Student: The target is the LicB_2 protein from Weissella.

Target sequence: MAEKTIMLACAAGMSTSMLVKKMQDAAKAAGKDYEIFATSTSDVDEKLASSNKPDVVLLGPQVSYMKKEIQAKTDAAGVPLDVINMMDYGMMKGDNVLKTAEALIS

Starting nanobody: AVQLQASGGGFVQPGGSLRLSCAASGFTFRILLMGWFRQAPGKEREFVSAISVESGETYYADSVKGRFTISRDNSKNTVYLQMNSLRAEDTATYYCAAIVILEGGRISEDRYWGQGTQVTVSS

Computed backbone of the complex, before any changes:
Amino acid sequence: MAEKTIMLACAAGMSTSMLVKKMQDAAKAAGKDYEIFATSTSDVDEKLASSNKPDVVLLGPQVSYMKKEIQAKTDAAGVPLDVINMMDYGMMKGDNVLKTAEALIS
Amino acid sequence: AVQLQASGGGFVQPGGSLRLSCAASGFTFRILLMGWFRQAPGKEREFVSAISVESGETYYADSVKGRFTISRDNSKNTVYLQMNSLRAEDTATYYCAAIVILEGGRISEDRYWGQGTQVTVSS
Repeated sequence: MAEKTIMLACAAGMSTSMLVKKMQDAAKAAGKDYEIFATSTSDVDEKLASSNKPDVVLLGPQVSYMKKEIQAKTDAAGVPLDVINMMDYGMMKGDNVLKTAEALIS
Repeated sequence: AVQLQASGGGFVQPGGSLRLSCAASGFTFRILLMGWFRQAPGKEREFVSAISVESGETYYADSVKGRFTISRDNSKNTVYLQMNSLRAEDTATYYCAAIVILEGGRISEDRYWGQGTQVTVSS
């Protein structure tokens, strides 16, 4: 069975870990078998080349200024990219962020 | 740096009210979103309420809608959480949080957290 992998690229911080947890909870509640994790924007190249290559990358809004740079990397790897909505990030709306990722995968 | 000072917690009987305050201070910042989270013993920190500084739009967790009201003093970088009809399950440490724009126009790397203020609802 195909699993999907969702990677958040952001600055380090407790808020990112909380958002990932909320996304994992939403996926579990919807019966979806997703791998969801966060990494530093400096590690995006490594993750795109790894055996755990993500199916989608979501940028934290605090690093949105890097979108053009990261898009070049994700385009080269054939992986869709978007920036997490600031309000969803601020409110920890993991279900909304998960829906954003799902829309990009399909 | 940005500092958040939360106050207004305390002990209250069920059905009672409390008002929390959170004041943001510091240098060269502008607040985008300010709000409240809470954490009961043994549970994950959860969203309670937030207000968008630019639009004035307010947001609430389902568990507090109709009972809690968030408001902001536009002149002082301060938000208030009016908590009415308090229940035992509202007992938690309440944390103020903010997302800001820093000097140079960048959104802060992480949200800023204040010290918690304890709210205890018990007979």

All structures here, and all verdicts on whether binding rises, falls or holds, are computed rather than measured.

Numbering sequentially along each chain, what does D110->T in the binder's CDR3 do?

Tutor: It is predicted to be harmful. A carboxylate gives way to a neutral, branched side chain, but neither the start nor this mutant is placed reliably on the target, so contacts cannot explain the loss. The start remains the baseline.

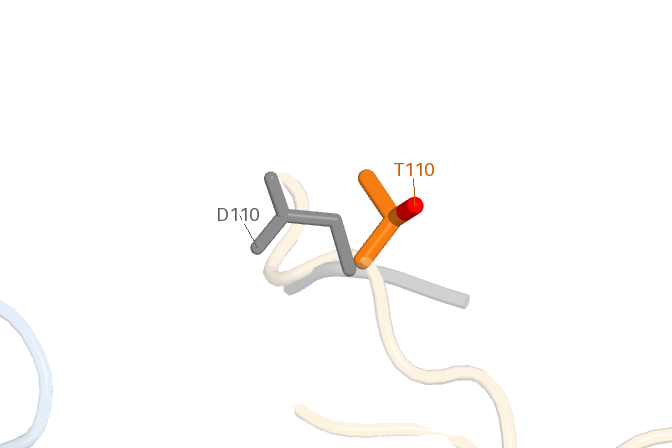
D110->T, with the old binder laid onto the new pose, the old side chain gray and the new one orange; target residues, blue in close-ups, are too distant to be drawn here. In every panel, a dashed line is a polar contact in that particular model; the description keeps to bonds found in a majority of the models.

Student: What about Y59->V/R111->N?

Tutor: That is a predicted loss. CDR2 gives up an aromatic ring and CDR3 a positive charge, and the binding arrangement stays too uncertain to interpret.

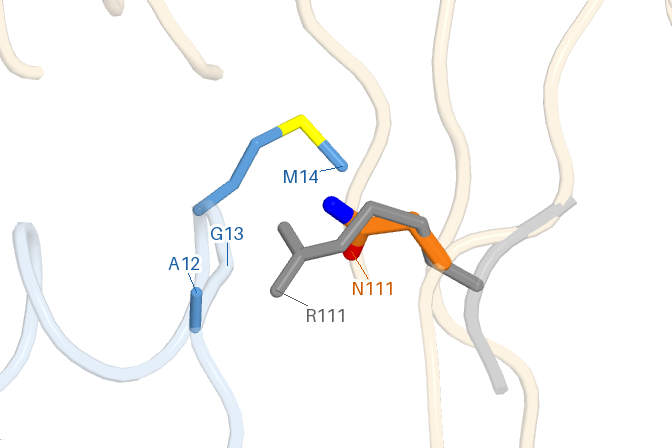
R111->N with target A12, G13 and M14, the old binder laid onto the new pose.

Student: And Y59->F alone?

Tutor: It is predicted to impair binding. Only the tyrosine hydroxyl is removed, but without a trustworthy pose there is no telling why that matters.

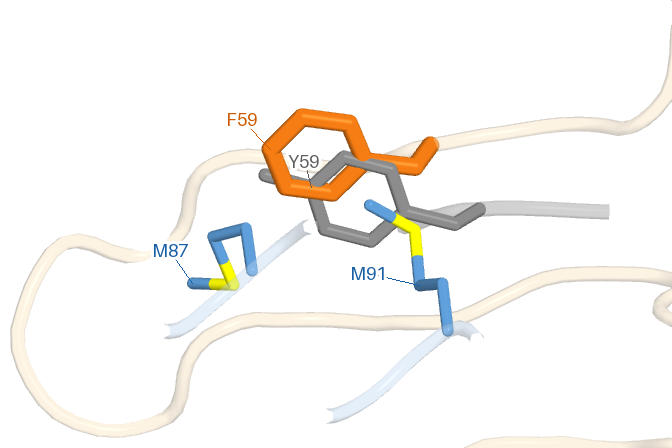
Y59->F with target M87 and M91.

Student: How does R106->E/R111->Y fare?

Tutor: This mutant is predicted to bind more weakly. Two CDR3 arginines become an acid and an aromatic residue, making the loop more negative. Its placement on the target remains unresolved.

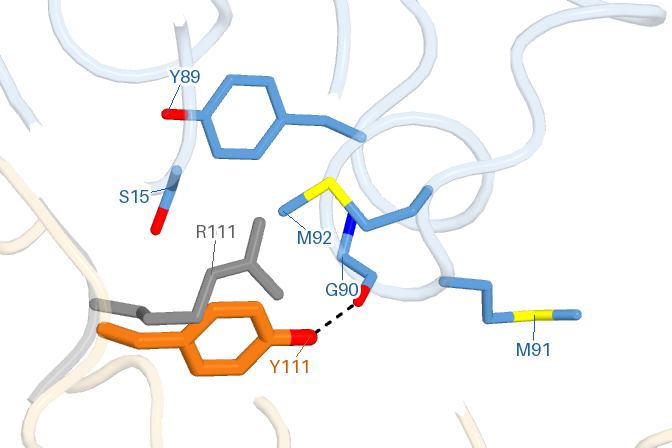
R111->Y with target S15, Y89, G90, M91 and M92.

Student: What happens with I99->V/S108->G/R111->Y?

Tutor: The combination is predicted to be harmful, so the start is still the baseline. Alongside the tyrosine, it shortens two CDR3 side chains and may loosen the loop, but there are no dependable contacts to examine.

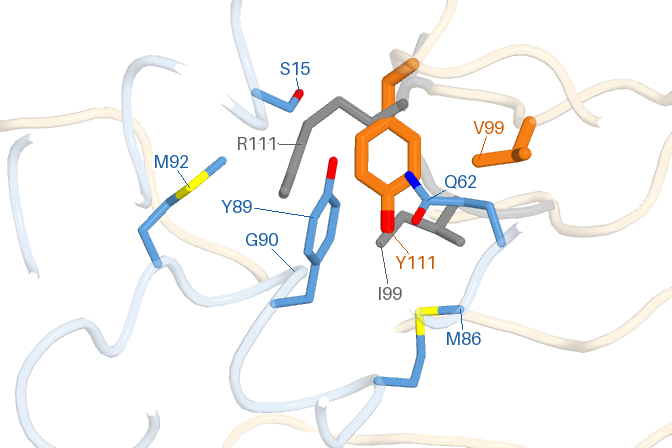
R111->Y and I99->V with target S15, Q62, M86, Y89, G90 and M92.

Student: And E57->S/E109->D/R111->Y?

Tutor: The modelled interface improves, and this mutant becomes the baseline. The binder now has a credible pose. Its D109 rests against target A11 and hydrogen-bonds through its backbone to target Q62. Its Y111 lies against target G90 and hydrogen-bonds to that residue's backbone, which glycine leaves accessible to a broad ring.

Binder S57, in CDR2, makes no consistent contact. Since R111->Y also appears in two losing mutants, the credit goes to the combination.

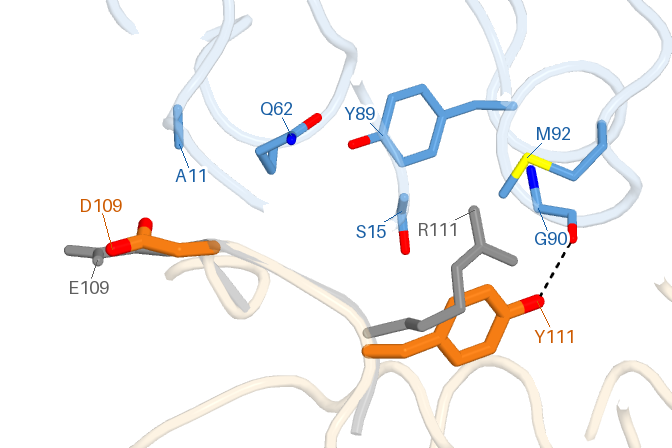
R111->Y and E109->D with target A11, S15, Q62, Y89, G90 and M92.

Student: From there, what does Y59->G/R106->I do?

Tutor: It brings a predicted gain, and both substitutions carry forward. Binder Y59 lies against target M87 and M91, whereas glycine only grazes M91. Meanwhile binder F47, A50 and S52 gain contacts with target M92, M91 and M87, respectively, so removing the ring may let this face settle onto the methionines. Binder I106 loses the arginine's contact with target Y65 and finds no steady replacement.

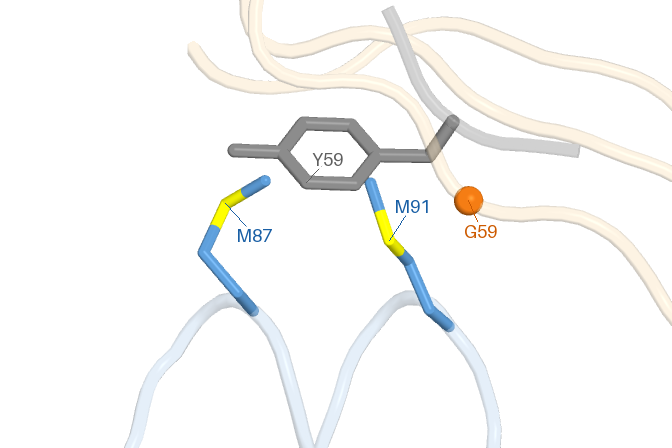
Y59->G with target M87 and M91.

Student: What about L33->V in CDR1?

Tutor: It is predicted to impair binding. Leucine reaches both M87 and G90 of the target, while valine keeps only M87. The shorter side chain probably cannot span this helical patch, and the baseline keeps leucine.

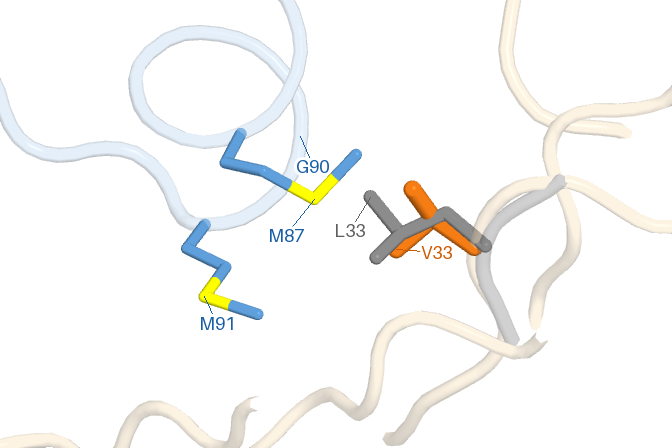
L33->V with target M87, G90 and M91.

Student: And I106->R?

Tutor: This mutant is predicted to bind more tightly and becomes the baseline. Where isoleucine has no steady partner, arginine lies against target Y65 and hydrogen-bonds to it, as suits a long side chain with a polar tip. Binder R45 also gains contact with target M18. With arginine restored, Y59->G stands out as the useful half of the earlier pair.

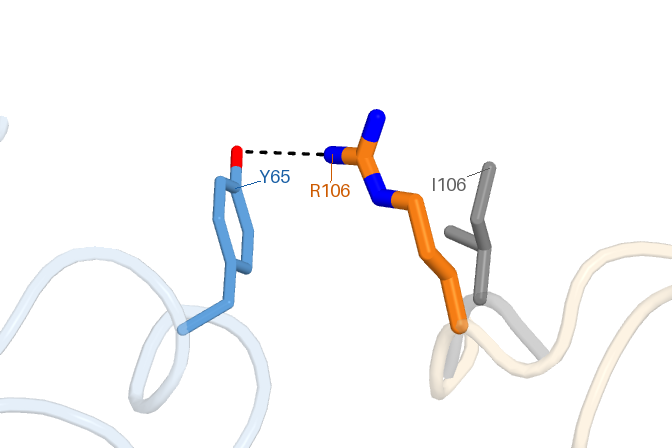
I106->R with target Y65.

Student: How does T58->E/I107->P/D110->Q compare?

Tutor: The modelled interface deteriorates sharply. Binder D110 touches target G13 and hydrogen-bonds to the backbone of target M14 and S15 and to the S15 side chain. A carboxylate suits such a site at the start of a helix, where backbone NH groups are exposed. Glutamine touches G13 and S15 but makes none of those bonds.

Binder P107 keeps target Q62 but loses M86, and binder E58 loses threonine's faint contact with target M91. The missing hydrogen bonds are a plausible cause, though the three substitutions cannot be separated.

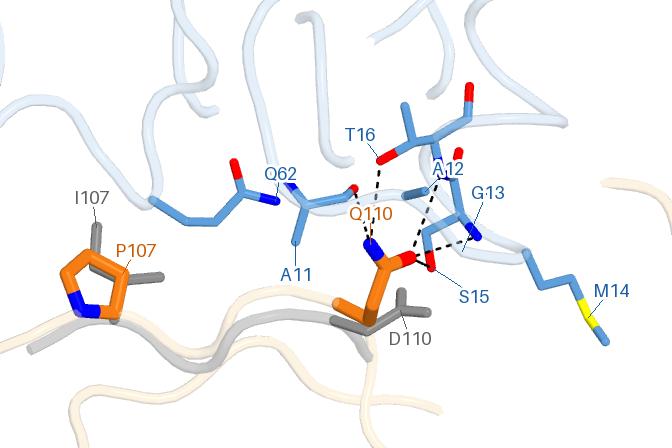
D110->Q and I107->P with target A11 through T16 and Q62.

Student: What does Y111->T do on its own?

Tutor: It causes a large predicted loss. Threonine hydrogen-bonds to target S15 but gives up tyrosine's packing and hydrogen bond at target G90. Binder D109 also loses target A11 and Q62, and binder D110 loses target G13. Binder I99 gains target Y89, evidently too little to compensate. The tyrosine seems to hold this stretch of CDR3 in position.

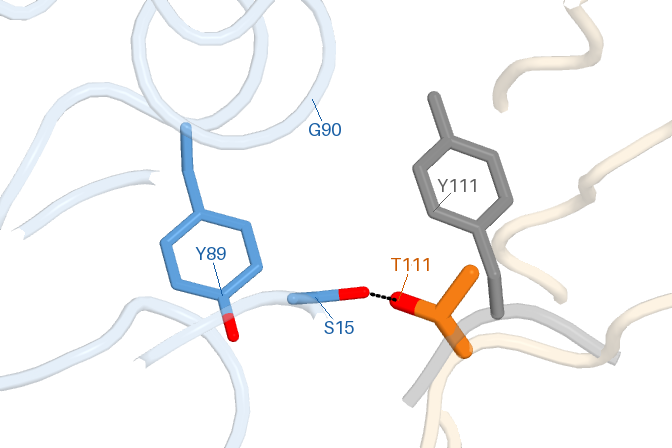
Y111->T with target S15, Y89 and G90.

Student: And S52->I/I107->L?

Tutor: The pair is predicted to be harmful. Both positions keep their partners, with binder I52 adding target M91 and binder L107 adding target P61. However, binder L33 loses target M87 and G90, and binder R45 loses target M18. The local additions may come at the expense of the wider fit.

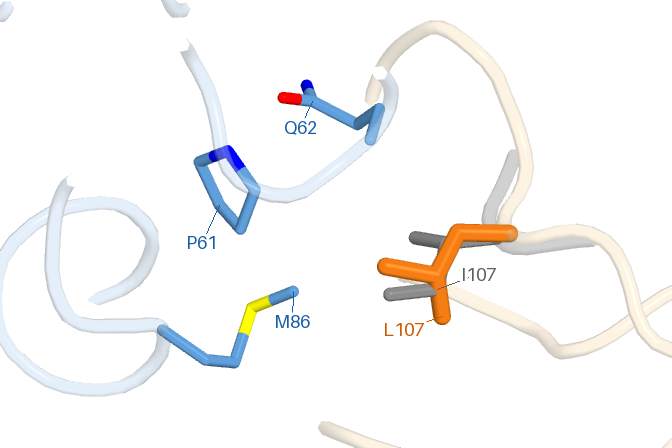
I107->L with target P61, Q62 and M86.

Student: What about S52->W?

Tutor: This mutant is predicted to bind more weakly. Tryptophan reaches target M86 as well as serine's partner M87, but binder L33 loses M87 and binder R45 loses target M18. As with isoleucine here, extra bulk may displace neighbours.

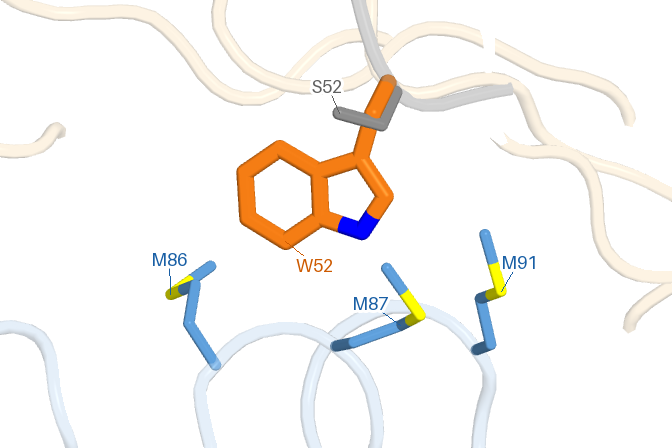
S52->W with target M86, M87 and M91.

Student: How does A50->I in CDR2 fare?

Tutor: It is predicted to be harmless, with no clear gain, so the baseline keeps alanine. Isoleucine retains target M91 and adds G90. Binder L33 shifts from target M87 and G90 to M86, binder I99 gains target Y89, and binder R45 loses target M18. These exchanges appear to cancel out.

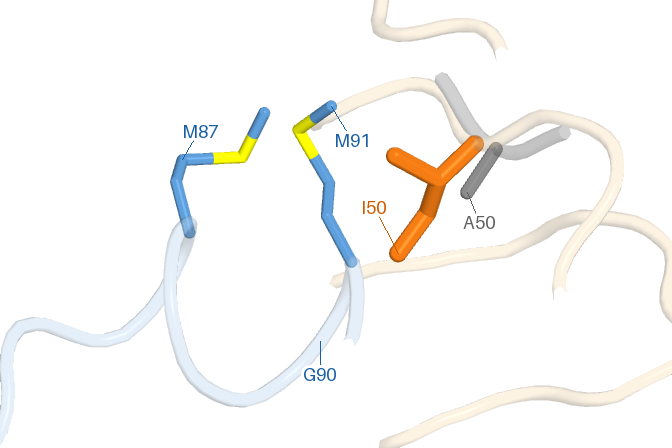
A50->I with target M87, G90 and M91.

Student: What happens with L33->W/I107->L/Y111->R?

Tutor: Together they are predicted to impair binding severely. Binder W33 keeps leucine's partners, and binder L107 adds target P61. Binder R111 still touches target G90 and hydrogen-bonds to target S15 and the backbone of Y89 and G90. Binder E44 gains a salt bridge to target K21, though it also nears the like charge of target D25.

Yet binder F47, A50 and S52 lose their respective contacts with target M92, M91 and M87. The new polar contacts apparently cannot replace that methionine packing, although no single substitution can be blamed.

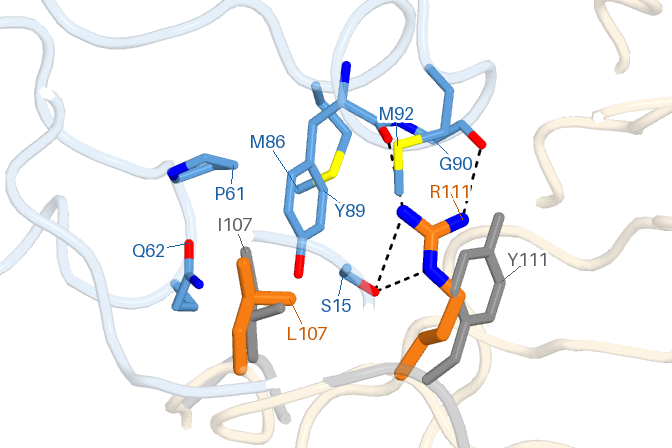
Y111->R and I107->L with target S15, P61, Q62, M86, Y89, G90 and M92.

Student: And S52->I/G59->Y/Y111->R?

Tutor: The predicted loss is large. The binder no longer has a reliable pose, so its new contacts cannot be read. The substitutions add bulk where the baseline meets target M87 and M91 and remove the ring at target G90, perhaps disturbing both areas at once.

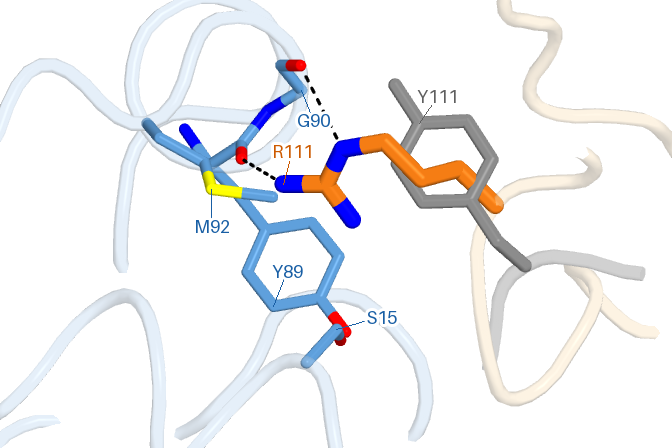
Y111->R with target S15, Y89, G90 and M92.

Student: What about L33->I/G59->Y/I107->L?

Tutor: The modelled interface deteriorates greatly. Binder I33 keeps target M87 and G90, binder Y59 rests on target M91 and K93, and binder L107 adds target P61. Target M18 trades binder R45 for W113. These contacts do not explain so large a drop, though it agrees with the earlier preference for glycine at binder position 59.

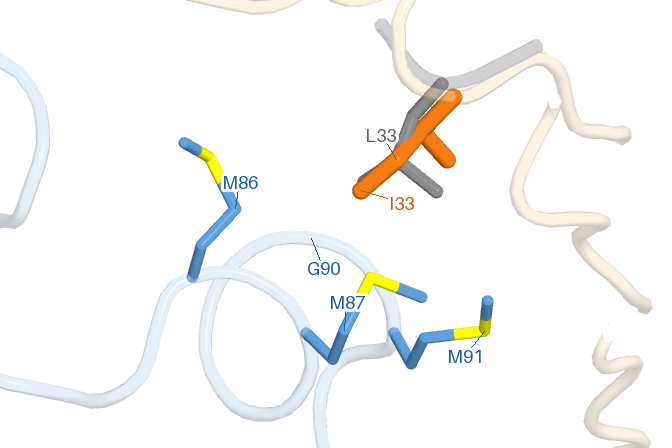
L33->I with target M86, M87, G90 and M91.

Student: How does R106->S/D109->N/Y111->I compare?

Tutor: It is predicted to bind far more weakly, and its placement becomes uncertain. The replaced CDR3 residues engage target Y65, A11, Q62 and G90 in the baseline. Losing tyrosine probably contributes, given Y111->T, but the other substitutions may matter too.

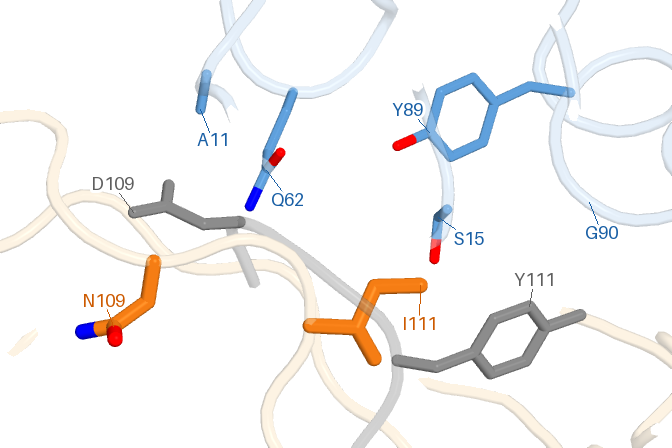
Y111->I and D109->N with target A11, S15, Q62, Y89 and G90.

Student: Which design ranks highest overall?

Tutor: The baseline reached with I106->R, which differs from the start by E57->S/Y59->G/E109->D/R111->Y. It is predicted to bind far more tightly than the start, with moderate confidence in the modelled interface.

Its sequence: AVQLQASGGGFVQPGGSLRLSCAASGFTFRILLMGWFRQAPGKEREFVSAISVESGSTGYADSVKGRFTISRDNSKNTVYLQMNSLRAEDTATYYCAAIVILEGGRISDDYYWGQGTQVTVSS

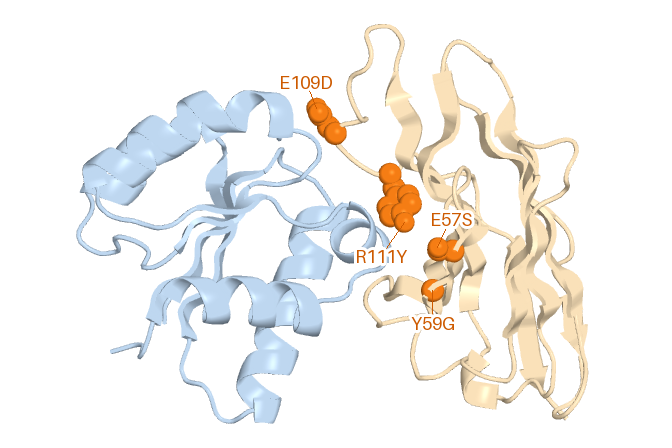
The whole final complex, with the target pale blue, the binder pale orange and the side chains that differ from the start as orange spheres.

Student: What does this target want from a binder?

Tutor: The predictions favor a CDR3 that hydrogen-bonds to exposed target backbone, with aspartate at 110 facing target M14 and S15 and tyrosine at 111 against target G90. Arginine at binder position 106 suits target Y65. Binder I107 packs against target Q62 and M86, and binder D109 meets target A11 and Q62, though neither is varied alone.

They also favor close, mostly nonpolar packing over the target's methionines. Binder L32, L33 and I99 cover target M86 and M87, while framework residues F37, R45, F47 and W113 cover target M14, M18, M91 and M92. CDR2 does best with small residues, serine at 52 and glycine at 59, while 50 accepts alanine or isoleucine.

The predictions argue against adding bulk at binder positions 52 and 59, shortening L33, or replacing D110 or Y111. An added contact tends to pay poorly when the existing methionine packing is lost with it.